# Nanobody mutants against a Sphingomonas DUF6950 protein

The starting design was a 121-residue nanobody modelled on a DUF6950 family protein from Sphingomonas, possibly a single domain of it. All structures and effects on binding were computed, not measured.

Target: MTALGEFLRNAALDRSPWNCSTMPADWCMSLGFPDFAAQWRGIVDPAECEAAPAEAGGLAILWARGIADGLDEATAPFMPGDIGVISLYGFEGGGIYTGDKWALRRPRGVVCSQIPDSAIIAAWRPWAR

Starting nanobody: QVQLVESGGGSVQAGGSLRLSCAASGVIGSIERMGWFRQAPGKQREFVAAIRWDDGRTYYADSVKGRFTITRDNAKNTMYLQMDSLKPEDTAVYYCNALIEEEEGIYYEYWGQGTQVTVSS

The two are predicted to dock like this:
Amino acid sequence: MTALGEFLRNAALDRSPWNCSTMPADWCMSLGFPDFAAQWRGIVDPAECEAAPAEAGGLAILWARGIADGLDEATAPFMPGDIGVISLYGFEGGGIYTGDKWALRRPRGVVCSQIPDSAIIAAWRPWAR
Amino acid sequence: QVQLVESGGGSVQAGGSLRLSCAASGVIGSIERMGWFRQAPGKQREFVAAIRWDDGRTYYADSVKGRFTITRDNAKNTMYLQMDSLKPEDTAVYYCNALIEEEEGIYYEYWGQGTQVTVSS
């Protein structure tokens, strides 16, 4: 299993507080990048979790501000380890591309789903530099 | 490798009935739930019905409640959709969906290729 696969298994068992940015941010940190979510990773209360993306104008804009120039932008076709913001039928969340599915942190654990490329509204590629 | 195979689609007159089946093969983990979605031409895919695998609890979209019945056969990893009192607006491609826990805390969502249901007025 790849480094990403090992990371996701550990994330699935992690009981720590989380939001829709923390798992993708932890993934980037595991590859040696700064925590792009440092300013909002502590927001795990449901009411506060809605405020930070809304004030930024959406989750993708919030991520772009936190990432700044620290990660290269990505577009389809995606590569395993890419991070992205998914917007689909009123859902907005952060995920990690696994090579055919996107992994997202959910209350029960990690859910890996097929997501159409058109629903990925922003993405970045955290290569080891 | 998990595969979901739908069957039972076809053409029927309004007021008629059809029974769809979806068999899951290659399941390594535990099925959490299975369900049906449908997509009519020019429309977004919409939820139809679901069944929770452990206790058989069912969920239905309002548009099909009372006309459609979802059931399961745990031993065969198969679910069924009995569609009665069919209307032209039920015309769509019907997709099987499954959520399967393959490792502790890691859930994979799978889709079938779809089966066409056509209801003539």

Residues are numbered sequentially along each chain, not by an antibody scheme. The nanobody's CDR3 lay along a target strand, with Gly105, Tyr107 and Glu109 making backbone hydrogen bonds to target Val110 and Cys112. Its Glu103, Glu104 and Ile106 rested on the target's helical Arg9, Ala12 and Leu13. In CDR1, Glu32 formed a salt bridge with target Arg108, while framework Gln44 touched target Tyr89.

Each mutant was made from, and compared with, the best design so far, called the working design.

## 1. Positions 99, 104 and 108

Mutating CDR3 leucine 99 to tryptophan, glutamate 104 to aspartate and tyrosine 108 to phenylalanine reduced predicted binding. Trp99 packed on target Arg106 and Val111, where leucine had only grazed the valine. However, the shorter Asp104 scarcely reached target Leu13, and Phe108 lost target Lys101. The pose also shifted, taking binder Ile106 off target Arg9, so no single mutation could be blamed.

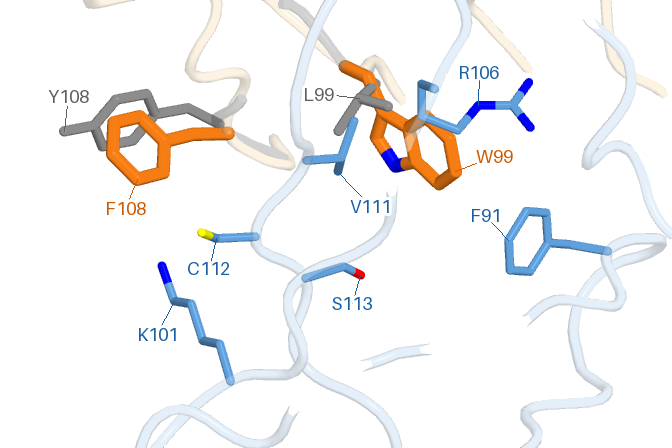
Leucine 99 to tryptophan and tyrosine 108 to phenylalanine near target Lys101, Arg106 and Val111, with the old binder overlaid on the new pose (old side chains gray, new orange, target blue). Dashes in these pictures mark polar contacts in a single prediction; the text follows the consensus of the predictions, so the two can differ.

## 2. Positions 107, 109 and 110

Predicted binding was greatly reduced by tyrosine 107 to tryptophan, glutamate 109 to arginine and tyrosine 110 to phenylalanine. The complex could not be modelled with confidence. Binder Tyr107 and Glu109 had paired with the target strand, so extra bulk there, or a positive charge near target Lys101, may have disrupted the pairing.

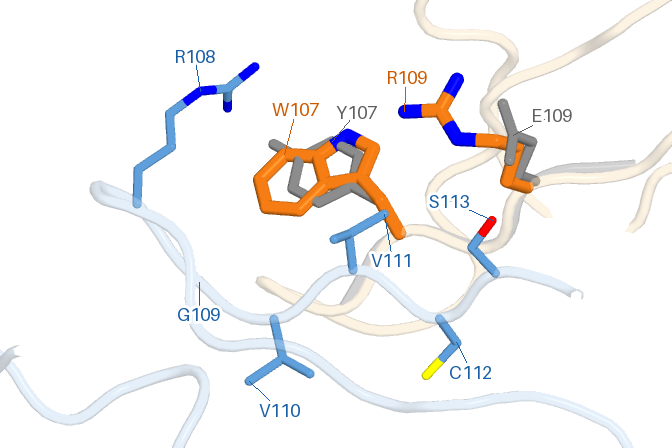
Tyrosine 107 to tryptophan and glutamate 109 to arginine beside target Arg108 through Ser113.

## 3. Positions 104, 106 and 107

Glutamate 104 to phenylalanine, isoleucine 106 to proline and tyrosine 107 to glycine together reduced predicted binding sharply. No reliable pose emerged. Proline lacks a backbone NH and glycine adds flexibility, so either could have unsettled the paired stretch of CDR3. The ring that had covered target Val111 was also gone.

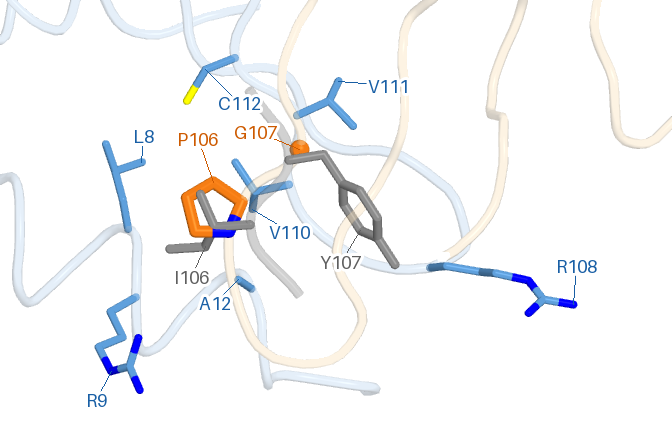
Isoleucine 106 to proline and tyrosine 107 to glycine near target Arg9, Ala12, Val110 and Val111.

## 4. Positions 105, 106 and 108

With glycine 105 to glutamate, isoleucine 106 to threonine and tyrosine 108 to glutamate, predicted binding was heavily reduced. The nanobody's placement became uncertain. Its Ile106 had packed on target Arg9 and Ala12, and its Tyr108 on target Lys101 and Cys112. Smaller, more polar replacements plausibly gave up that packing.

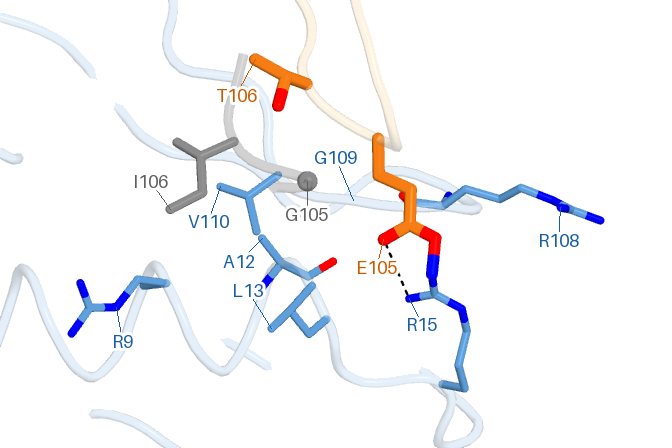
Glycine 105 to glutamate and isoleucine 106 to threonine near target Arg9, Ala12 and Val110.

## 5. Position 32

Changing glutamate 32 to aspartate improved predicted binding. Both acids formed a salt bridge with target Arg108, so the contacts did not explain the gain, although a shorter side chain has less freedom to lose on pairing. This mutant became the working design.

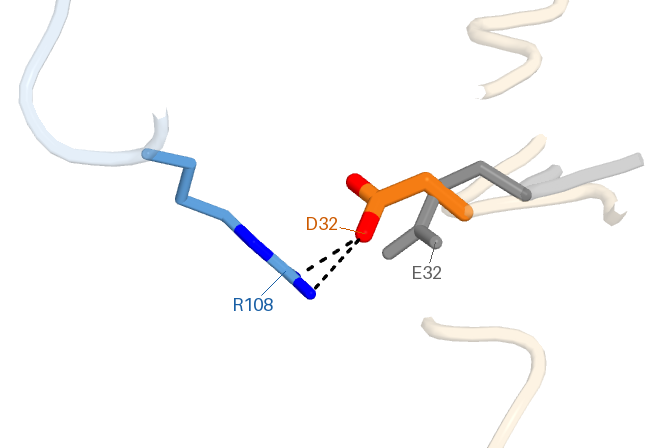
Glutamate 32 to aspartate beside target Arg108.

## 6. Position 106

Isoleucine 106 to tyrosine left predicted binding essentially unchanged. The ring kept target Arg9 and Ala12 and also reached target Leu8, Val110 and Cys112, while framework Arg45 lost contact with target Tyr89. There was apparently room for an aromatic side chain but no net benefit, and Ile106 stayed.

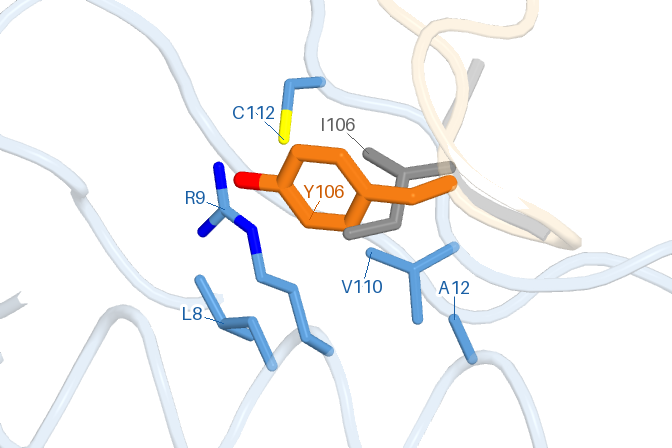
Isoleucine 106 to tyrosine among target Leu8, Arg9, Ala12, Val110 and Cys112.

## 7. Position 105

Predicted binding was about the same after glycine 105 to glutamate. Glu105 kept the backbone bond to target Val110 and formed salt bridges with target Arg15 and Arg108. Binder Asp32 lost its own bridge to that Arg108, suggesting that one acid had displaced the other. The mutation was not kept, but its tolerance here pointed to the other changes in mutant 4 as the likelier trouble.

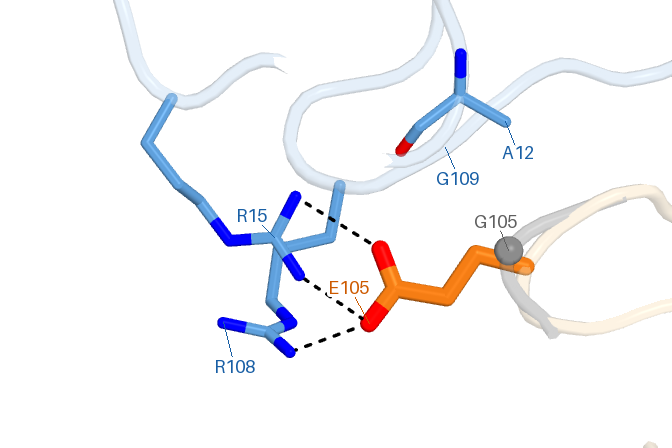
Glycine 105 to glutamate near target Ala12, Arg15 and Arg108.

## 8. Position 105

Glycine 105 to phenylalanine also left predicted binding unchanged overall. The ring settled on target Ala12 and Leu13, but binder Asp32 and Tyr107 both lost target Arg108, and binder Arg33 came near the like-charged target Arg106. These effects may have cancelled, and the working design stood.

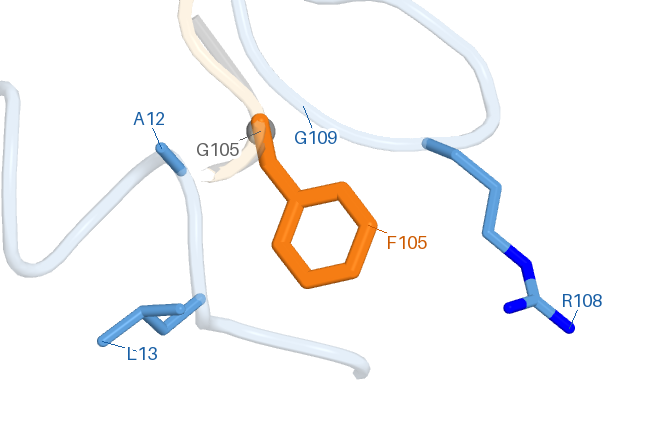
Glycine 105 to phenylalanine near target Ala12, Leu13 and Arg108.

## 9. Positions 32, 99 and 105

Combining aspartate 32 to tryptophan, leucine 99 to glycine and glycine 105 to phenylalanine reduced predicted binding. Trp32 lay against target Arg108 but could not pair with its charge, and Gly99 gave up the light contact with target Val111. Phe105 sat as it had alone, when it was neutral, so the other two mutations were the likelier causes.

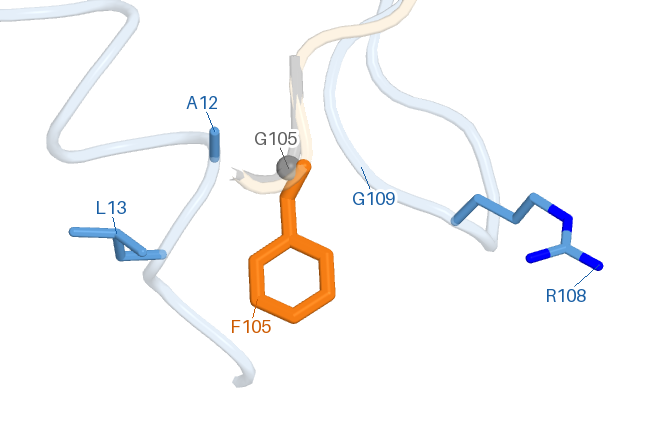
Glycine 105 to phenylalanine in this mutant, beside target Ala12 and Leu13.

## 10. Positions 105 and 107

Predicted binding improved with glycine 105 to lysine and tyrosine 107 to phenylalanine. Lys105 packed on target Ala12 and Leu13, presumably through its hydrocarbon stem. Phe107 lost its packing on target Val111 but stayed against target Arg108, and both residues kept their backbone bonds. Binder Glu103 also gained contact with target Arg9. Neither mutation was tested alone, and both entered the working design.

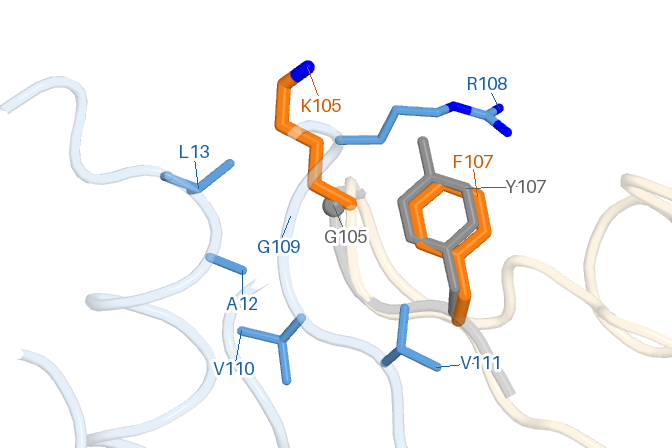
Glycine 105 to lysine and tyrosine 107 to phenylalanine near target Ala12, Leu13, Arg108 and Val111.

## 11. Positions 33, 99 and 104

Arginine 33 to lysine, leucine 99 to methionine and glutamate 104 to proline improved predicted binding. The flexible Met99 packed on target Val111, which leucine had only brushed, and binder Ile106 gained target Val110. Pro104 had little contact with target Leu13 but may have stiffened the loop. Lys33, like the arginine, made no lasting contact. All three were carried forward, their separate contributions unknown.

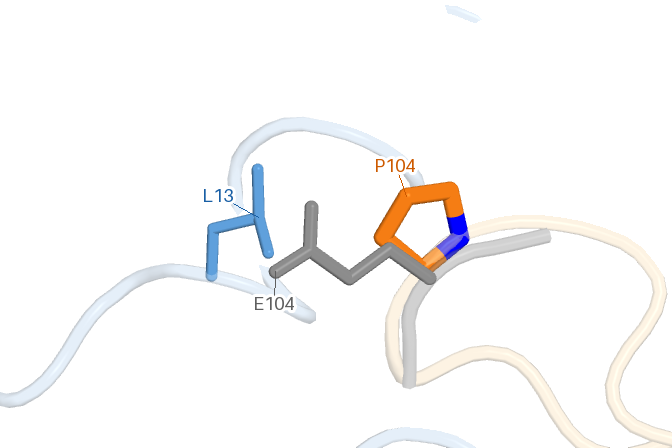
Glutamate 104 to proline beside target Leu13.

## 12. Position 54

Aspartate 54 to glutamate left predicted binding much as it was. Neither acid at this CDR2 position engaged the target, and Asp54 was retained.

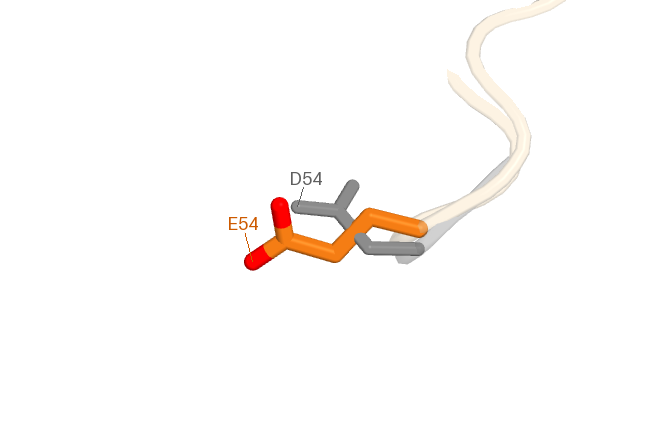
Aspartate 54 to glutamate, with no target residue close enough to draw.

## 13. Position 57

After arginine 57 to serine, predicted binding was effectively unchanged. This CDR2 position also lay off the interface. Binder Arg52 came near the like-charged target Arg108 at no evident cost, and the mutation was not adopted.

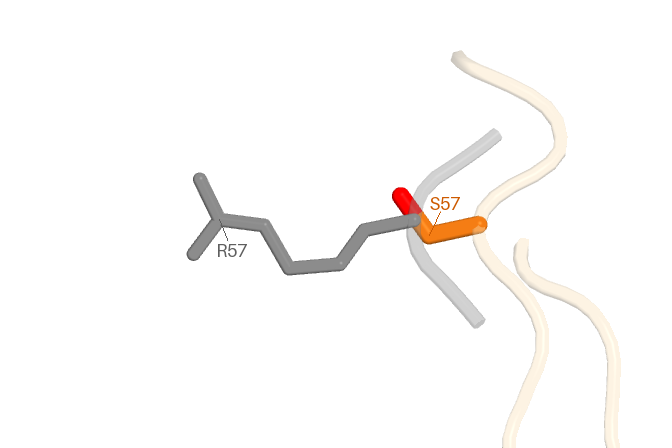
Arginine 57 to serine, with no target residue in drawing range.

## 14. Positions 105, 108 and 109

Lysine 105 to isoleucine, tyrosine 108 to tryptophan and glutamate 109 to tyrosine greatly reduced predicted binding. No dependable model of the complex resulted. Position 105 had accepted varied side chains, so suspicion fell more on the bulkier rings introduced beside target Lys101 and Cys112. Glutamate's hydrogen bond to target Ser113 may also have been missed.

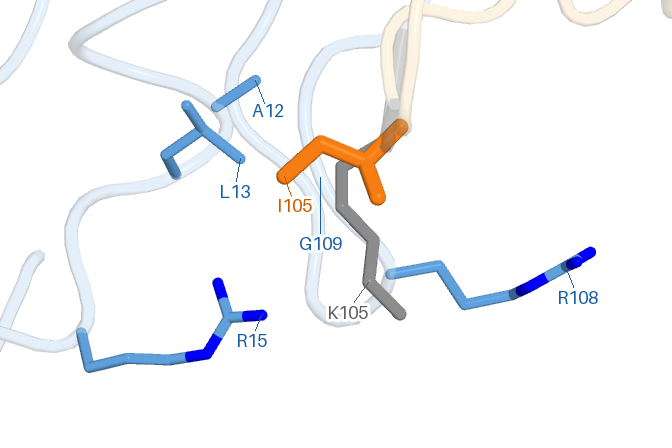
Lysine 105 to isoleucine near target Ala12, Leu13, Arg15 and Arg108.

## 15. Position 110

Tyrosine 110 to leucine reduced predicted binding. Both side chains only skimmed target Lys101, but binder Gln44 lost target Tyr89 and binder Ile106 lost target Val110. The tyrosine may therefore have helped indirectly, by supporting the position of CDR3.

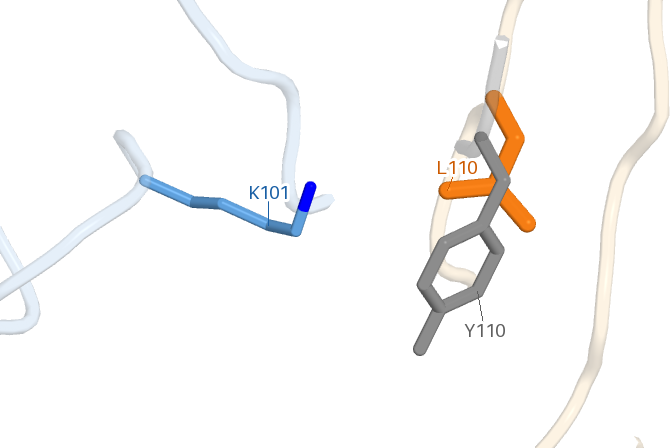
Tyrosine 110 to leucine beside target Lys101.

## 16. Position 32

Predicted binding was reduced by aspartate 32 to serine. A neutral hydrogen bond replaced the salt bridge with target Arg108, suggesting that the charge mattered. Mutants 7 and 8 had lost this bridge without penalty, but they had gained contacts at binder position 105.

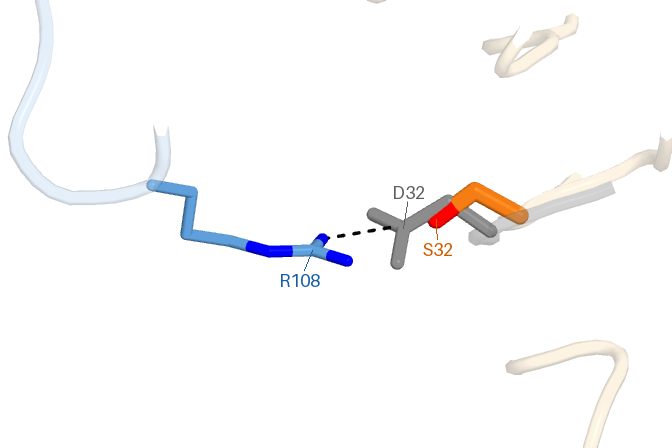
Aspartate 32 to serine beside target Arg108.

## 17. Positions 52 and 57

Arginine 52 to methionine with arginine 57 to serine left predicted binding roughly unchanged. Neither CDR2 position held a contact before or after, and shedding their positive charges brought no clear benefit. The working design stayed as it was.

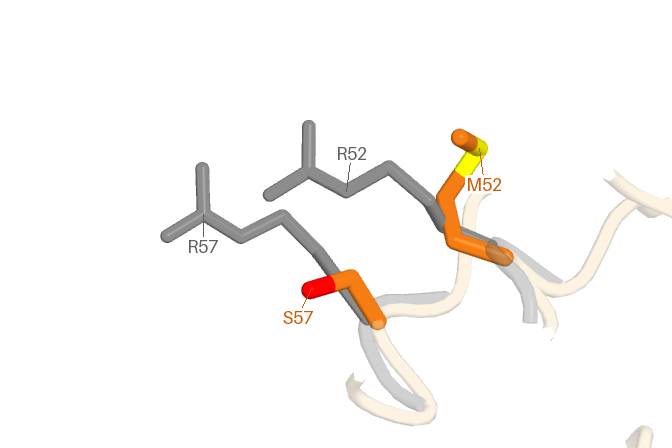
Arginine 52 to methionine and arginine 57 to serine, with no target residue near enough to show.

## The final design and what the target wants

Mutant 11 was the best overall, carrying Asp32, Lys33, Met99, Pro104, Lys105 and Phe107. Its predicted binding was greatly improved over the start, though the modelled interface was only moderately confident.

Final nanobody: QVQLVESGGGSVQAGGSLRLSCAASGVIGSIDKMGWFRQAPGKQREFVAAIRWDDGRTYYADSVKGRFTITRDNAKNTMYLQMDSLKPEDTAVYYCNAMIEEEPKIFYEYWGQGTQVTVSS

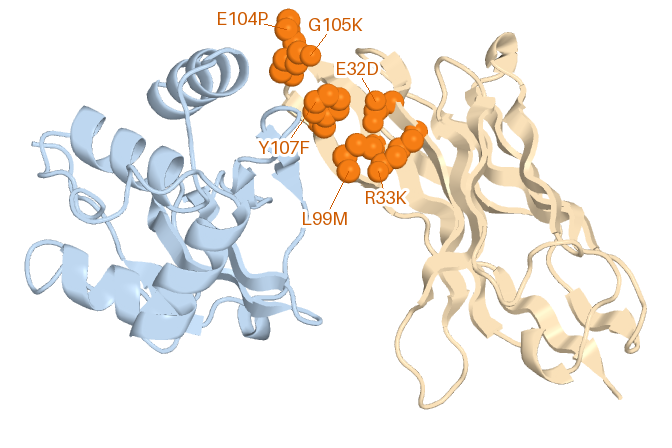
The final complex, with the target pale blue, the nanobody pale orange and side chains that differ from the start as orange spheres.

The predictions favored a CDR3 paired with target Val110 and Cys112 through the backbone of binder residues 105, 107 and 109. Around that pairing, they favored isoleucine or tyrosine at 106 against the target helix, phenylalanine at 107, tyrosines at 108 and 110, and glutamate at 109 beside target Lys101 and Ser113. An acid at binder position 32, preferably aspartate, suited target Arg108, while binder Glu103 formed a salt bridge with target Arg9. Lys105 on target Ala12 and Leu13, and Met99 on target Val111, were favored within combinations.

The CDR2 mutations made little difference. The predictions argued against removing the charge at binder position 32 or the ring at 110, and most strongly against combined changes across CDR3 that broke up its backbone or markedly altered size or charge at positions 106 to 109.